User: The site on this target, molybdopterin-guanine dinucleotide biosynthesis protein MobB from Halalkalibacter wakoensis, features a leucine at the end of a helix, flanked by loops carrying charged residues. I have a nanobody designed against it.

Target: MGQHRRILQVVGYQNSGKTTLMETLISRCSELGMKVATVKHHGHATPQTNEATGKDSVRHQQAGADMTAVEGGGSLQIHVKQPSWSLDDILKLYENFSPDVILVEGFKKAPYPKVVLLRGEEDVSLIETATNIECVITWGNVQSMQAQRHSFPIFSINSPSTYTDYILQKLSDEK

Starting nanobody: QVQLVESGGGLVQPGRSLRLSCAASGYTFSRRWMAWYRQAPGKQRELVASIFDSGNTYYADSVKGRFTISRDNGKNTVYLQMNSLKPEDTAVYYCNVILIPYWGQGTQVTVSS

In silico complex, binder last:
Amino acid sequence: MGQHRRILQVVGYQNSGKTTLMETLISRCSELGMKVATVKHHGHATPQTNEATGKDSVRHQQAGADMTAVEGGGSLQIHVKQPSWSLDDILKLYENFSPDVILVEGFKKAPYPKVVLLRGEEDVSLIETATNIECVITWGNVQSMQAQRHSFPIFSINSPSTYTDYILQKLSDEK
Amino acid sequence: QVQLVESGGGLVQPGRSLRLSCAASGYTFSRRWMAWYRQAPGKQRELVASIFDSGNTYYADSVKGRFTISRDNGKNTVYLQMNSLKPEDTAVYYCNVILIPYWGQGTQVTVSS
């Protein structure tokens, strides 16, 4: 059995508010003094590393390095290419740094505790396919969703302090 | 029912040290996020130090290098070692399980010449 880790996913379709919620959670955890790690899943094969210019590490990559690192002033940037990266691969790398919390934007099919953001009723299928849902936050009608008995609470996007406090409380629970 | 009991406060001269203790009954700290807060007269309660189940610690800038938070899981107790005390450290000190609204009576620390 691996080390017990406090992991929370924030999932939803594009423009559902994932990044805003991630930023809020990061800020709240950081204000408490936590070491916060984040992961974001980019759902398209967009070359995020192609835009680094003026760096000698890019020249190392162009010469064929599969892994490059740049360190300075206590900041470390690592670039690693391989055919695919799973969330579990990334979480294993993070074990070396002992984060207090790992906040994950995306990775809808992963099994970790998650907050699901819905733009409205058109996104409801996400609840049906997601596992380990801690709560749902919707831009749509909360009452119509609450009428369906769910094992998790449903919040309005317009109640940010309410659902943020709930999420942090669930994250602080150990078991 | 959780009970948090802070102790170890007192009146001391500047430059001296105190060690605060926080003990709990009915609640196990070992995997919880714990903190010390303080509240001076007329001011908002402020975070002083945190300790997480990872072993990581955090200190407010005003106490960094002078205060040390620690815990003894066998005794279910959290400590705050306060060295090089200054008049500005005068406050009631509270321990707290982070994000859980249980507050004890606190312990008064007064630093005065």
């Amino acid at each position: 059995m691996g080390q017990h880790r406090r992991i929370l996913q924030v999932v939803g379709y594009q423009n559902s508010g994932k990044t805003t919620l991630m930023e809020t959670l990061i800020s709240r955890c950081s204000e408490l003094g936590m070491k916060v790690a984040t992961v974001k899943h980019h759902g398209h094969a967009t070359p995020q590393t192609n835009e680094a210019t003026g760096k000698d590490s890019v020249r190392h990559q162009q010469a064929g390095a599969d892994m490059t690192a740049v360190e300075g002033g206590g900041s470390l940037q690592i670039h690693v290419k391989q055919p695919s990266w799973s969330l579990d691969d990334i979480l294993k790398l993070y074990e070396n740094f002992s984060p207090d919390v790992i906040l994950v934007e995306g990775f809808k099919k992963a099994p970790y505790p998650k907050v699901v953001l819905l733009r409205g009723e058109e996104d409801v299928s996400l609840i049906e396919t997601a596992t380990n849902i801690e709560c749902v936050i919707t831009w749509g009608n909360v009452q119509s969703m609450q009428a369906q008995r769910h094992s998790f609470p449903i919040f309005s996007i317009n109640s940010p302090s309410t659902y943020t406090d709930y999420i942090l409380q669930k994250l602080s629970d150990e078991k | 029912q959780v009970q948090l009991v802070e102790s170890g406060g007192g009146l001391v001269q500047p430059g001296r040290s105190l060690r605060l203790s926080c003990a709990a009954s009915g609640y196990t700290f070992s995997r919880r996020w714990m903190a010390w807060y303080r509240q001076a007269p007329g001011k908002q309660r402020e975070l002083v130090a945190s300790i997480f189940d990872s072993g990581n610690t955090y200190y407010a800038d005003s106490v960094k290098g002078r205060f040390t938070i620690s815990r003894d899981n066998g005794k279910n107790t959290v400590y705050l070692q306060m060295n090089s005390l200054k008049p500005e450290d005068t406050a009631v000190y509270y321990c707290n399980v982070i994000l859980i609204p249980y507050w004890g009576q606190g312990t008064q620390v007064t630093v005065s010449s």

Model: That leucine is the target's Leu32. However plausible they look, all structures and binding effects here are computed, not measured. Numbering runs sequentially along each chain, without an antibody scheme. Edited positions belong to the binder, and the residues they touch to the target. Each mutant is compared with the reference, the best design so far, and its edits are dropped unless it takes over.

User: In CDR2, Ser54 and Asn56 both hydrogen-bond to Asp100, and Asn56 also to the Ser98 backbone. Do S54K and N56T impair predicted binding?

Model: Yes, severely, and no reliable complex emerges. Lysine offers a complementary charge but may be too long, while threonine may fall short of asparagine's partners.

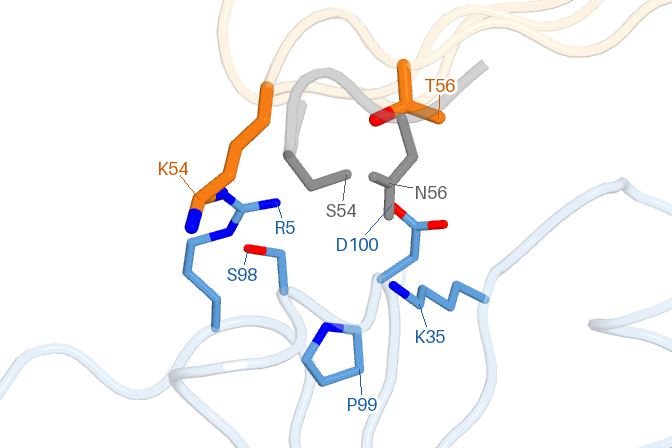
S54K and N56T near target Ser98 and Asp100, with old side chains gray, new ones orange and target residues blue. Throughout, dashed lines are the polar contacts of just the one model drawn; the text goes by what most predictions agree on, which may be fewer bonds.

User: Trp33 in CDR1 rests against Arg6, Met34, Leu171 and Ser172, while Ile100 in CDR3 grazes Gln169. Briefly: W33Y with I100R, and binding?

Model: Predicted binding falls sharply, with no settled pose. A smaller ring may cover that patch poorly, though the arginine could contribute.

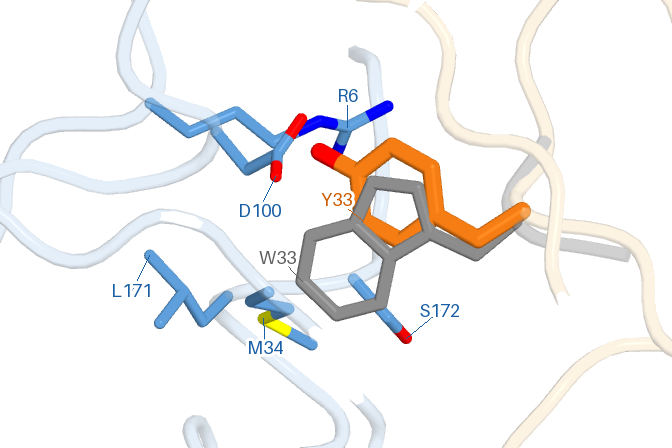
W33Y beside target Arg6, Met34, Leu171 and Ser172.

User: Back to Ser54 and its bond to Asp100. Is the S54T mutant predicted to bind more strongly?

Model: Yes, it appears to, and it becomes the reference. Threonine keeps the hydrogen bond and also packs against Asp100, probably thanks to its extra methyl group.

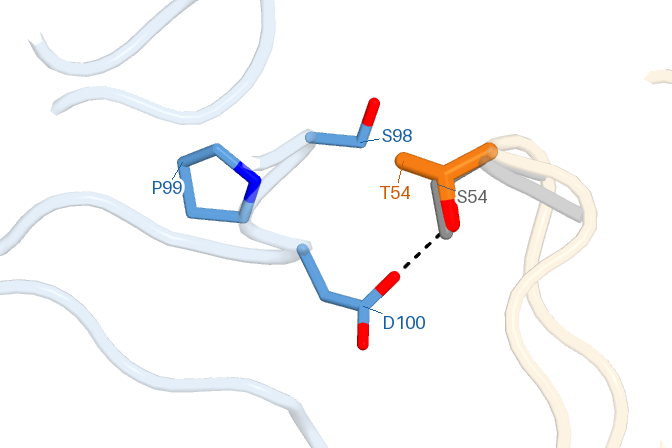
S54T beside target Pro99 and Asp100.

User: Asp53 in CDR2 forms a salt bridge with Arg6. Does D53W impair binding?

Model: Yes, modelled binding is far weaker, and the pose is uncertain. The lost charge need not be the cause, since tryptophan may simply be too bulky here.

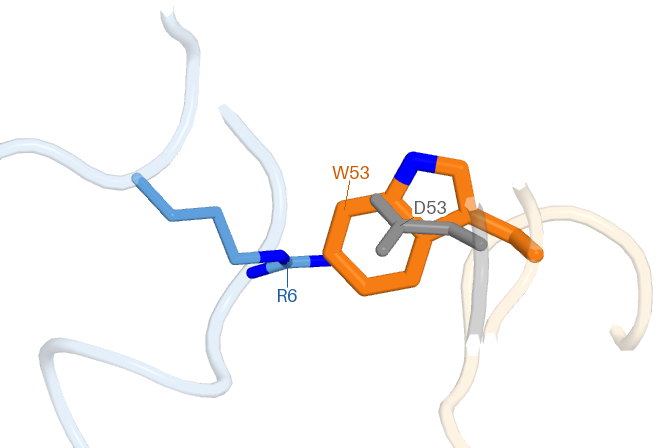
D53W beside target Arg6.

User: Ser50 in CDR2 hydrogen-bonds to the Leu32 backbone. What do S50R and D53Y, again replacing the Arg6 partner, do to binding?

Model: They are predicted to impair it greatly, leaving no credible docking. Both put large side chains where small ones sat, so either could crowd the interface.

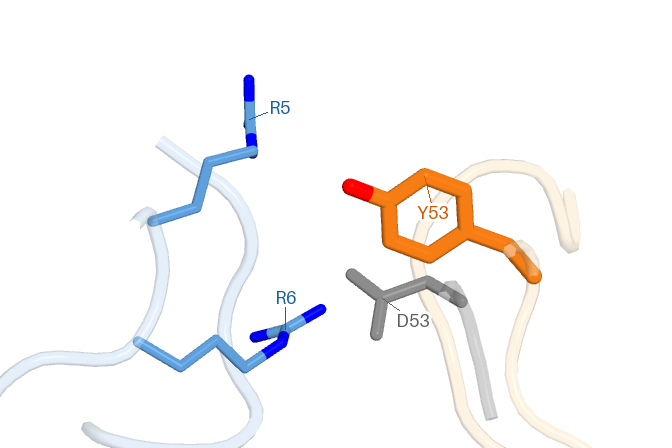
D53Y near target Arg5 and Arg6.

User: Phe52 in CDR2 lies on Gly33, Met34 and Asp100, and Leu99 in CDR3 on Leu32 and Leu168. Is the F52W, L99E mutant predicted to bind more strongly?

Model: No, it appears much weaker and cannot be placed reliably. Burying glutamate against leucines is probably costly, and the larger ring may not fit.

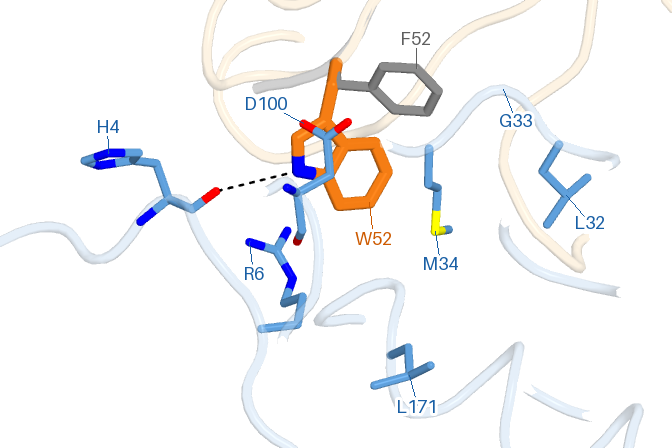
F52W near target Gly33, Met34 and Asp100.

User: Do W33F and S50T impair binding? They replace the ring spanning Arg6 to Leu171 and the serine bonded to Leu32.

Model: Yes, heavily, in the prediction. Phe33 keeps Arg6, Met34 and Ser172 but misses Leu171, and Thr50 only brushes Leu32, without the hydrogen bond. Either loss could matter, and a new salt bridge from binder Arg32 to target Asp173 does not make up the difference.

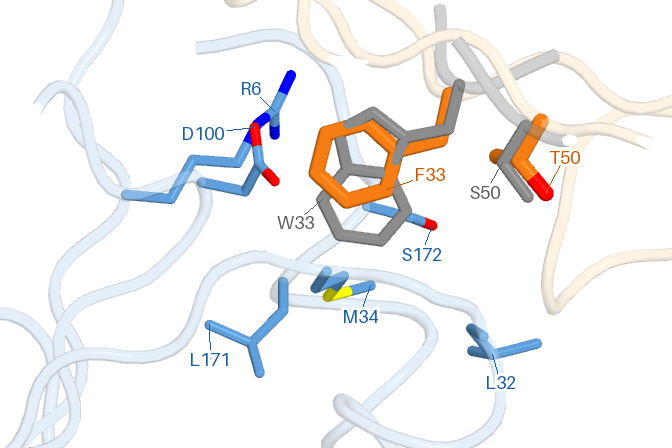
W33F and S50T near target Leu32, Met34 and Leu171.

User: Ser50 bonds to Leu32, and Asn56 to Ser98 and Asp100. Briefly: S50V with N56M?

Model: Expected binding is far worse, with no trustworthy pose. Neither new side chain can donate a hydrogen bond, which may explain it.

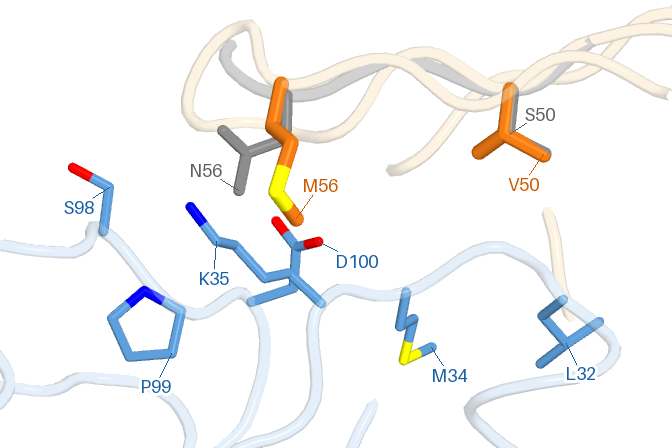
S50V and N56M near target Leu32, Ser98 and Asp100.

User: With those same hydrogen bonds at stake, is the S50F, N56T mutant predicted to bind more strongly?

Model: No, it looks much weaker and finds no clear placement. Phenylalanine lacks the hydroxyl and may collide with the helix end, but its effect cannot be separated from the threonine's.

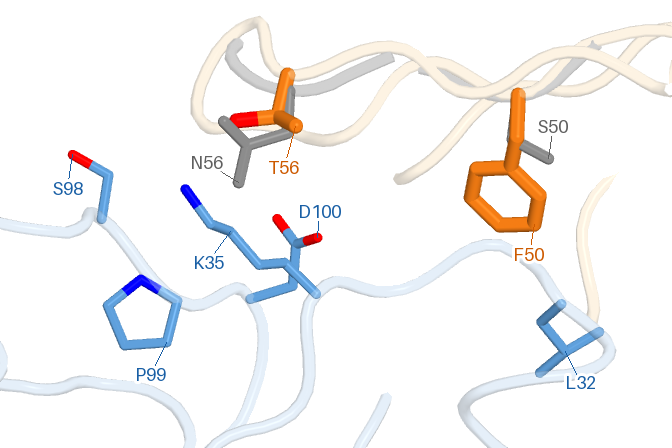
S50F and N56T near target Leu32, Ser98 and Asp100.

User: Does W33Y alone, at the patch around Met34 and Leu171, impair binding?

Model: Yes, this edit suffices for a large predicted loss and an unresolved pose. Together with the phenylalanine mutant, it suggests the patch needs tryptophan's broad double ring.

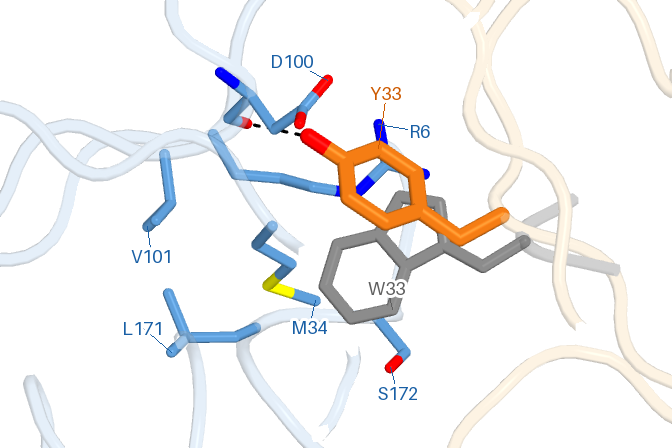
W33Y among target Arg6, Met34, Leu171 and Ser172.

User: Phe52 covers Gly33 and Met34, and Asn56 links Ser98 with Asp100. How do F52I and N56Y affect binding?

Model: Computed binding drops steeply, without a dependable complex. Isoleucine lacks a flat face to lay over glycine, and tyrosine may overshoot asparagine's partners.

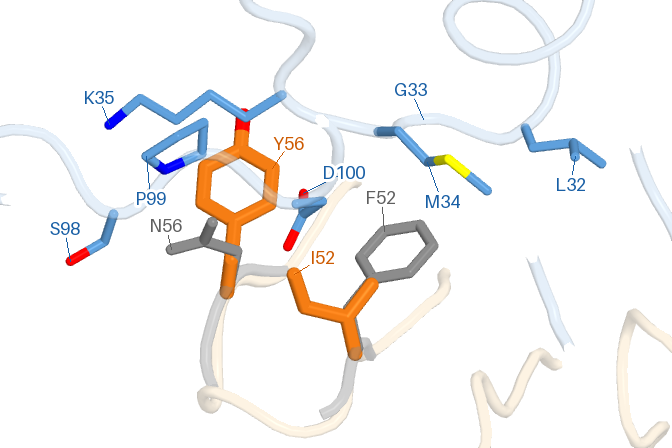
F52I and N56Y near target Gly33, Met34 and Asp100.

User: Arg31 in CDR1 pairs with Glu174, and its backbone bonds to Arg6. Is a mutant with R31Q, plus F52L over Gly33, predicted to bind more strongly?

Model: No, it appears far weaker, and its position is unclear. Glutamine cannot form the salt bridge and leucine gives up the ring, so either may be responsible.

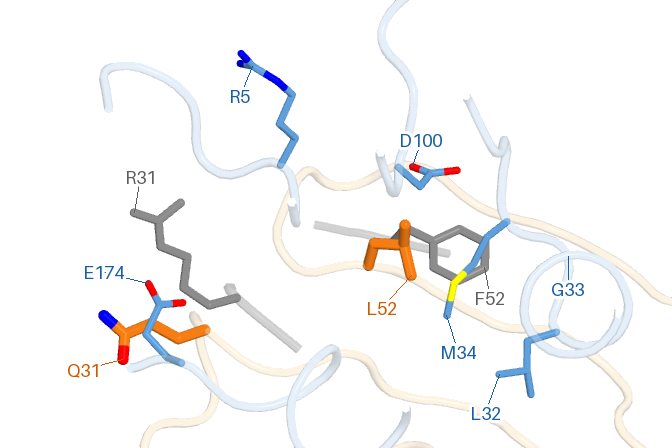
R31Q and F52L near target Glu174, Gly33 and Met34.

User: Does N56S alone impair binding, given asparagine's bonds to Ser98 and Asp100?

Model: Yes, the predicted loss is large. Serine still bonds to Asp100 but misses the Ser98 backbone, and both it and binder Thr54 lack the earlier packing on Asp100. Asparagine's amide seems to have the reach and shape to bridge this loop.

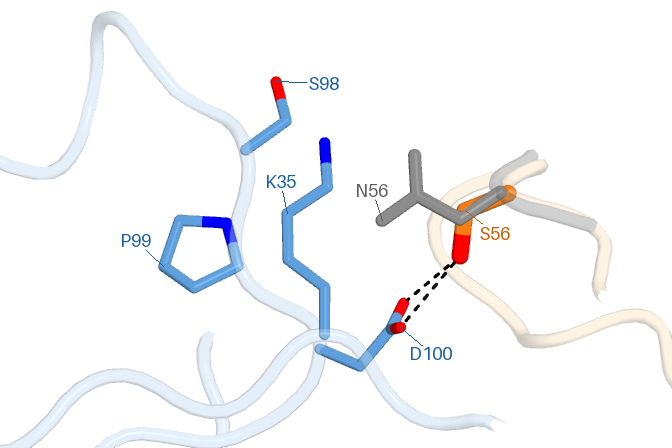
N56S near target Ser98 and Asp100.

User: Asp53 pairs with Arg6, while Ile100 has no stable partner in the reference. Briefly: D53I with I100T, and binding?

Model: Predicted binding improves, making this the reference. Ile53 trades the salt bridge for packing against His4, and Thr100 grazes Ser172. Binder Thr54 also reaches His4, and binder Arg32 packs and forms a salt bridge with target Asp173. The bridge to Arg6 is thus dispensable here, and isoleucine may fit where aromatics are too large, though neither edit is isolated.

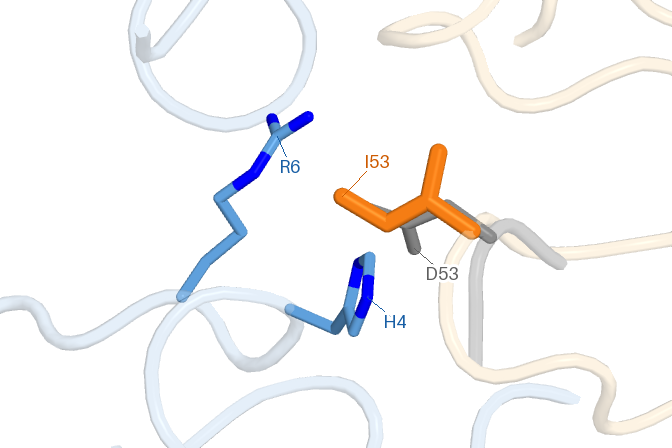
D53I beside target His4 and Arg6.

User: Thr54 now touches His4 and Asp100, and Leu99 touches Leu32, Leu168 and Ser172. Is the T54N, L99P mutant predicted to bind more strongly?

Model: No, it appears much weaker, with no convincing pose. Proline may bend CDR3 away from the leucines, and asparagine may not reproduce threonine's fit.

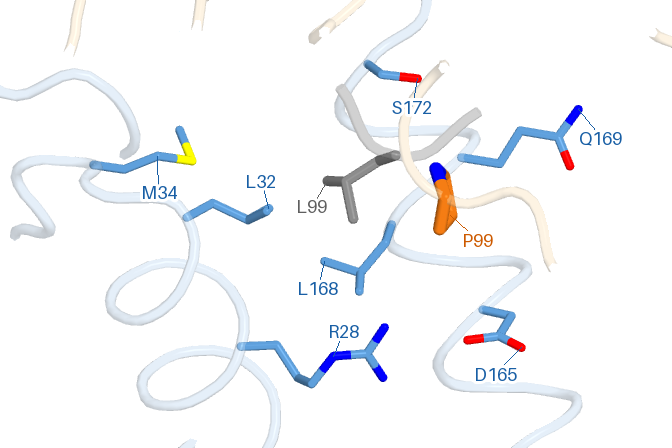
L99P near target Leu32, Leu168 and Ser172.

User: Phe52 and Tyr58, both in CDR2, press on Gly33. Do F52L and Y58V impair binding?

Model: Yes, drastically in the model, which yields no firm complex. Glycine leaves the backbone exposed, and flat rings probably cover it better than branched side chains.

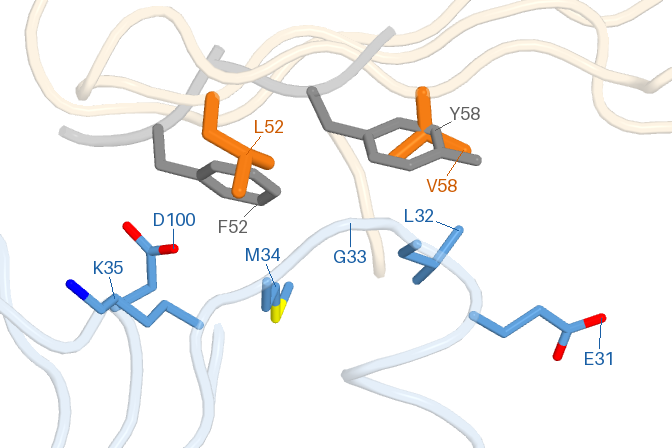
F52L and Y58V around target Gly33 and Met34.

User: And F52L with Y58A, replacing the same rings over Gly33?

Model: Again, predicted binding is far poorer and the pose undefined. Alanine offers even less surface, but both mutants share F52L, so Tyr58's own importance remains open.

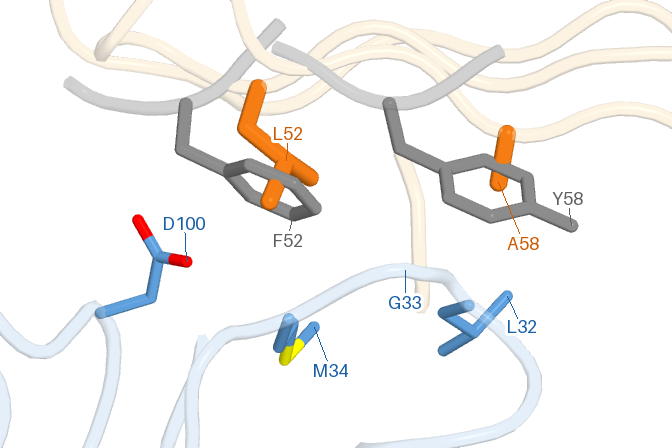
F52L and Y58A around target Leu32 and Gly33.

User: Leu99 sits on Leu32, Leu168 and Ser172, and Thr100 just skims Ser172. Is the L99F, T100Q mutant predicted to bind more strongly?

Model: Yes, it appears stronger and becomes the reference. Phe99 keeps leucine's contacts and adds Arg28, Cys29 and Met34, while Gln100 hydrogen-bonds to Ser172 and the Gln169 backbone. Fuller packing between the helices and a longer polar reach could both help. The gain comes although binder Arg32 loses its packing on Asp173 and sits near the like-charged target Arg6.

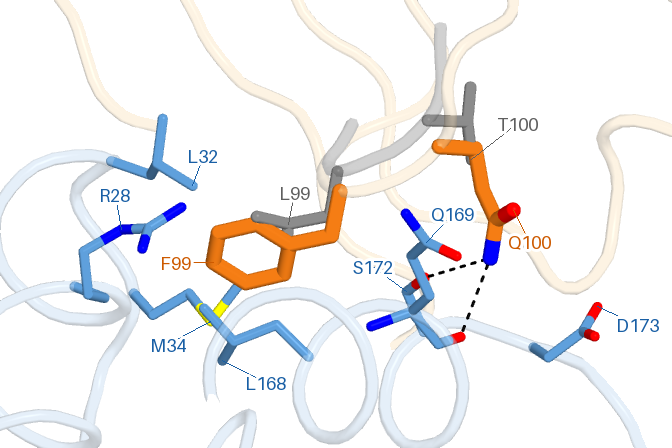
L99F and T100Q near target Arg28, Leu32, Leu168, Gln169 and Ser172.

User: Which design is best overall, and what does this target want?

Model: That last mutant, carrying D53I, S54T, L99F and I100Q relative to the start. It has a confidently modelled interface and is predicted to bind far better than the starting nanobody.

Final nanobody: QVQLVESGGGLVQPGRSLRLSCAASGYTFSRRWMAWYRQAPGKQRELVASIFITGNTYYADSVKGRFTISRDNGKNTVYLQMNSLKPEDTAVYYCNVIFQPYWGQGTQVTVSS

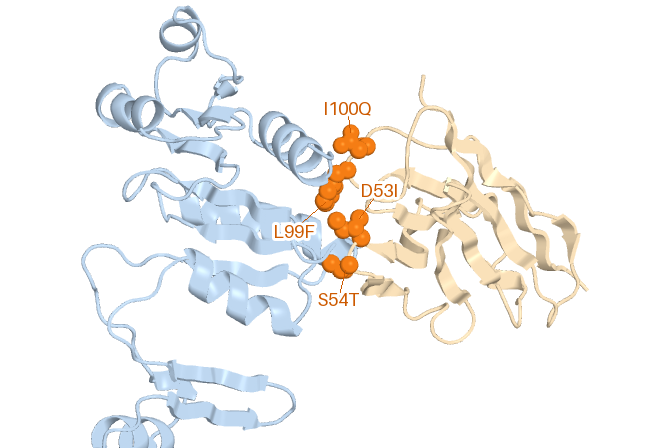
The final complex, with the target pale blue, the binder pale orange and side chains that differ from the start as orange spheres.

The predictions favor a hydrophobic core on the binder: Trp33 over target Met34 and Leu171, Phe99 between target Leu32 and Leu168, and Phe52 and Tyr58 over target Gly33. Around it they favor well-sized hydrogen bonders: Ser50 for the Leu32 backbone, Thr54 and Asn56 for the Asp100 loop, and Gln100 for Gln169 and Ser172. At the rim, binder Ile53 meets His4, and binder Arg31 and Arg32 pair with Glu174 and Asp173.

Single edits give the clearest guidance: keep Trp33 and Asn56, prefer threonine to serine at 54, and avoid tryptophan at 53. More tentatively, since these come from paired edits, the predictions disfavor enlarging Ser50, replacing Phe52, and putting glutamate or proline at 99.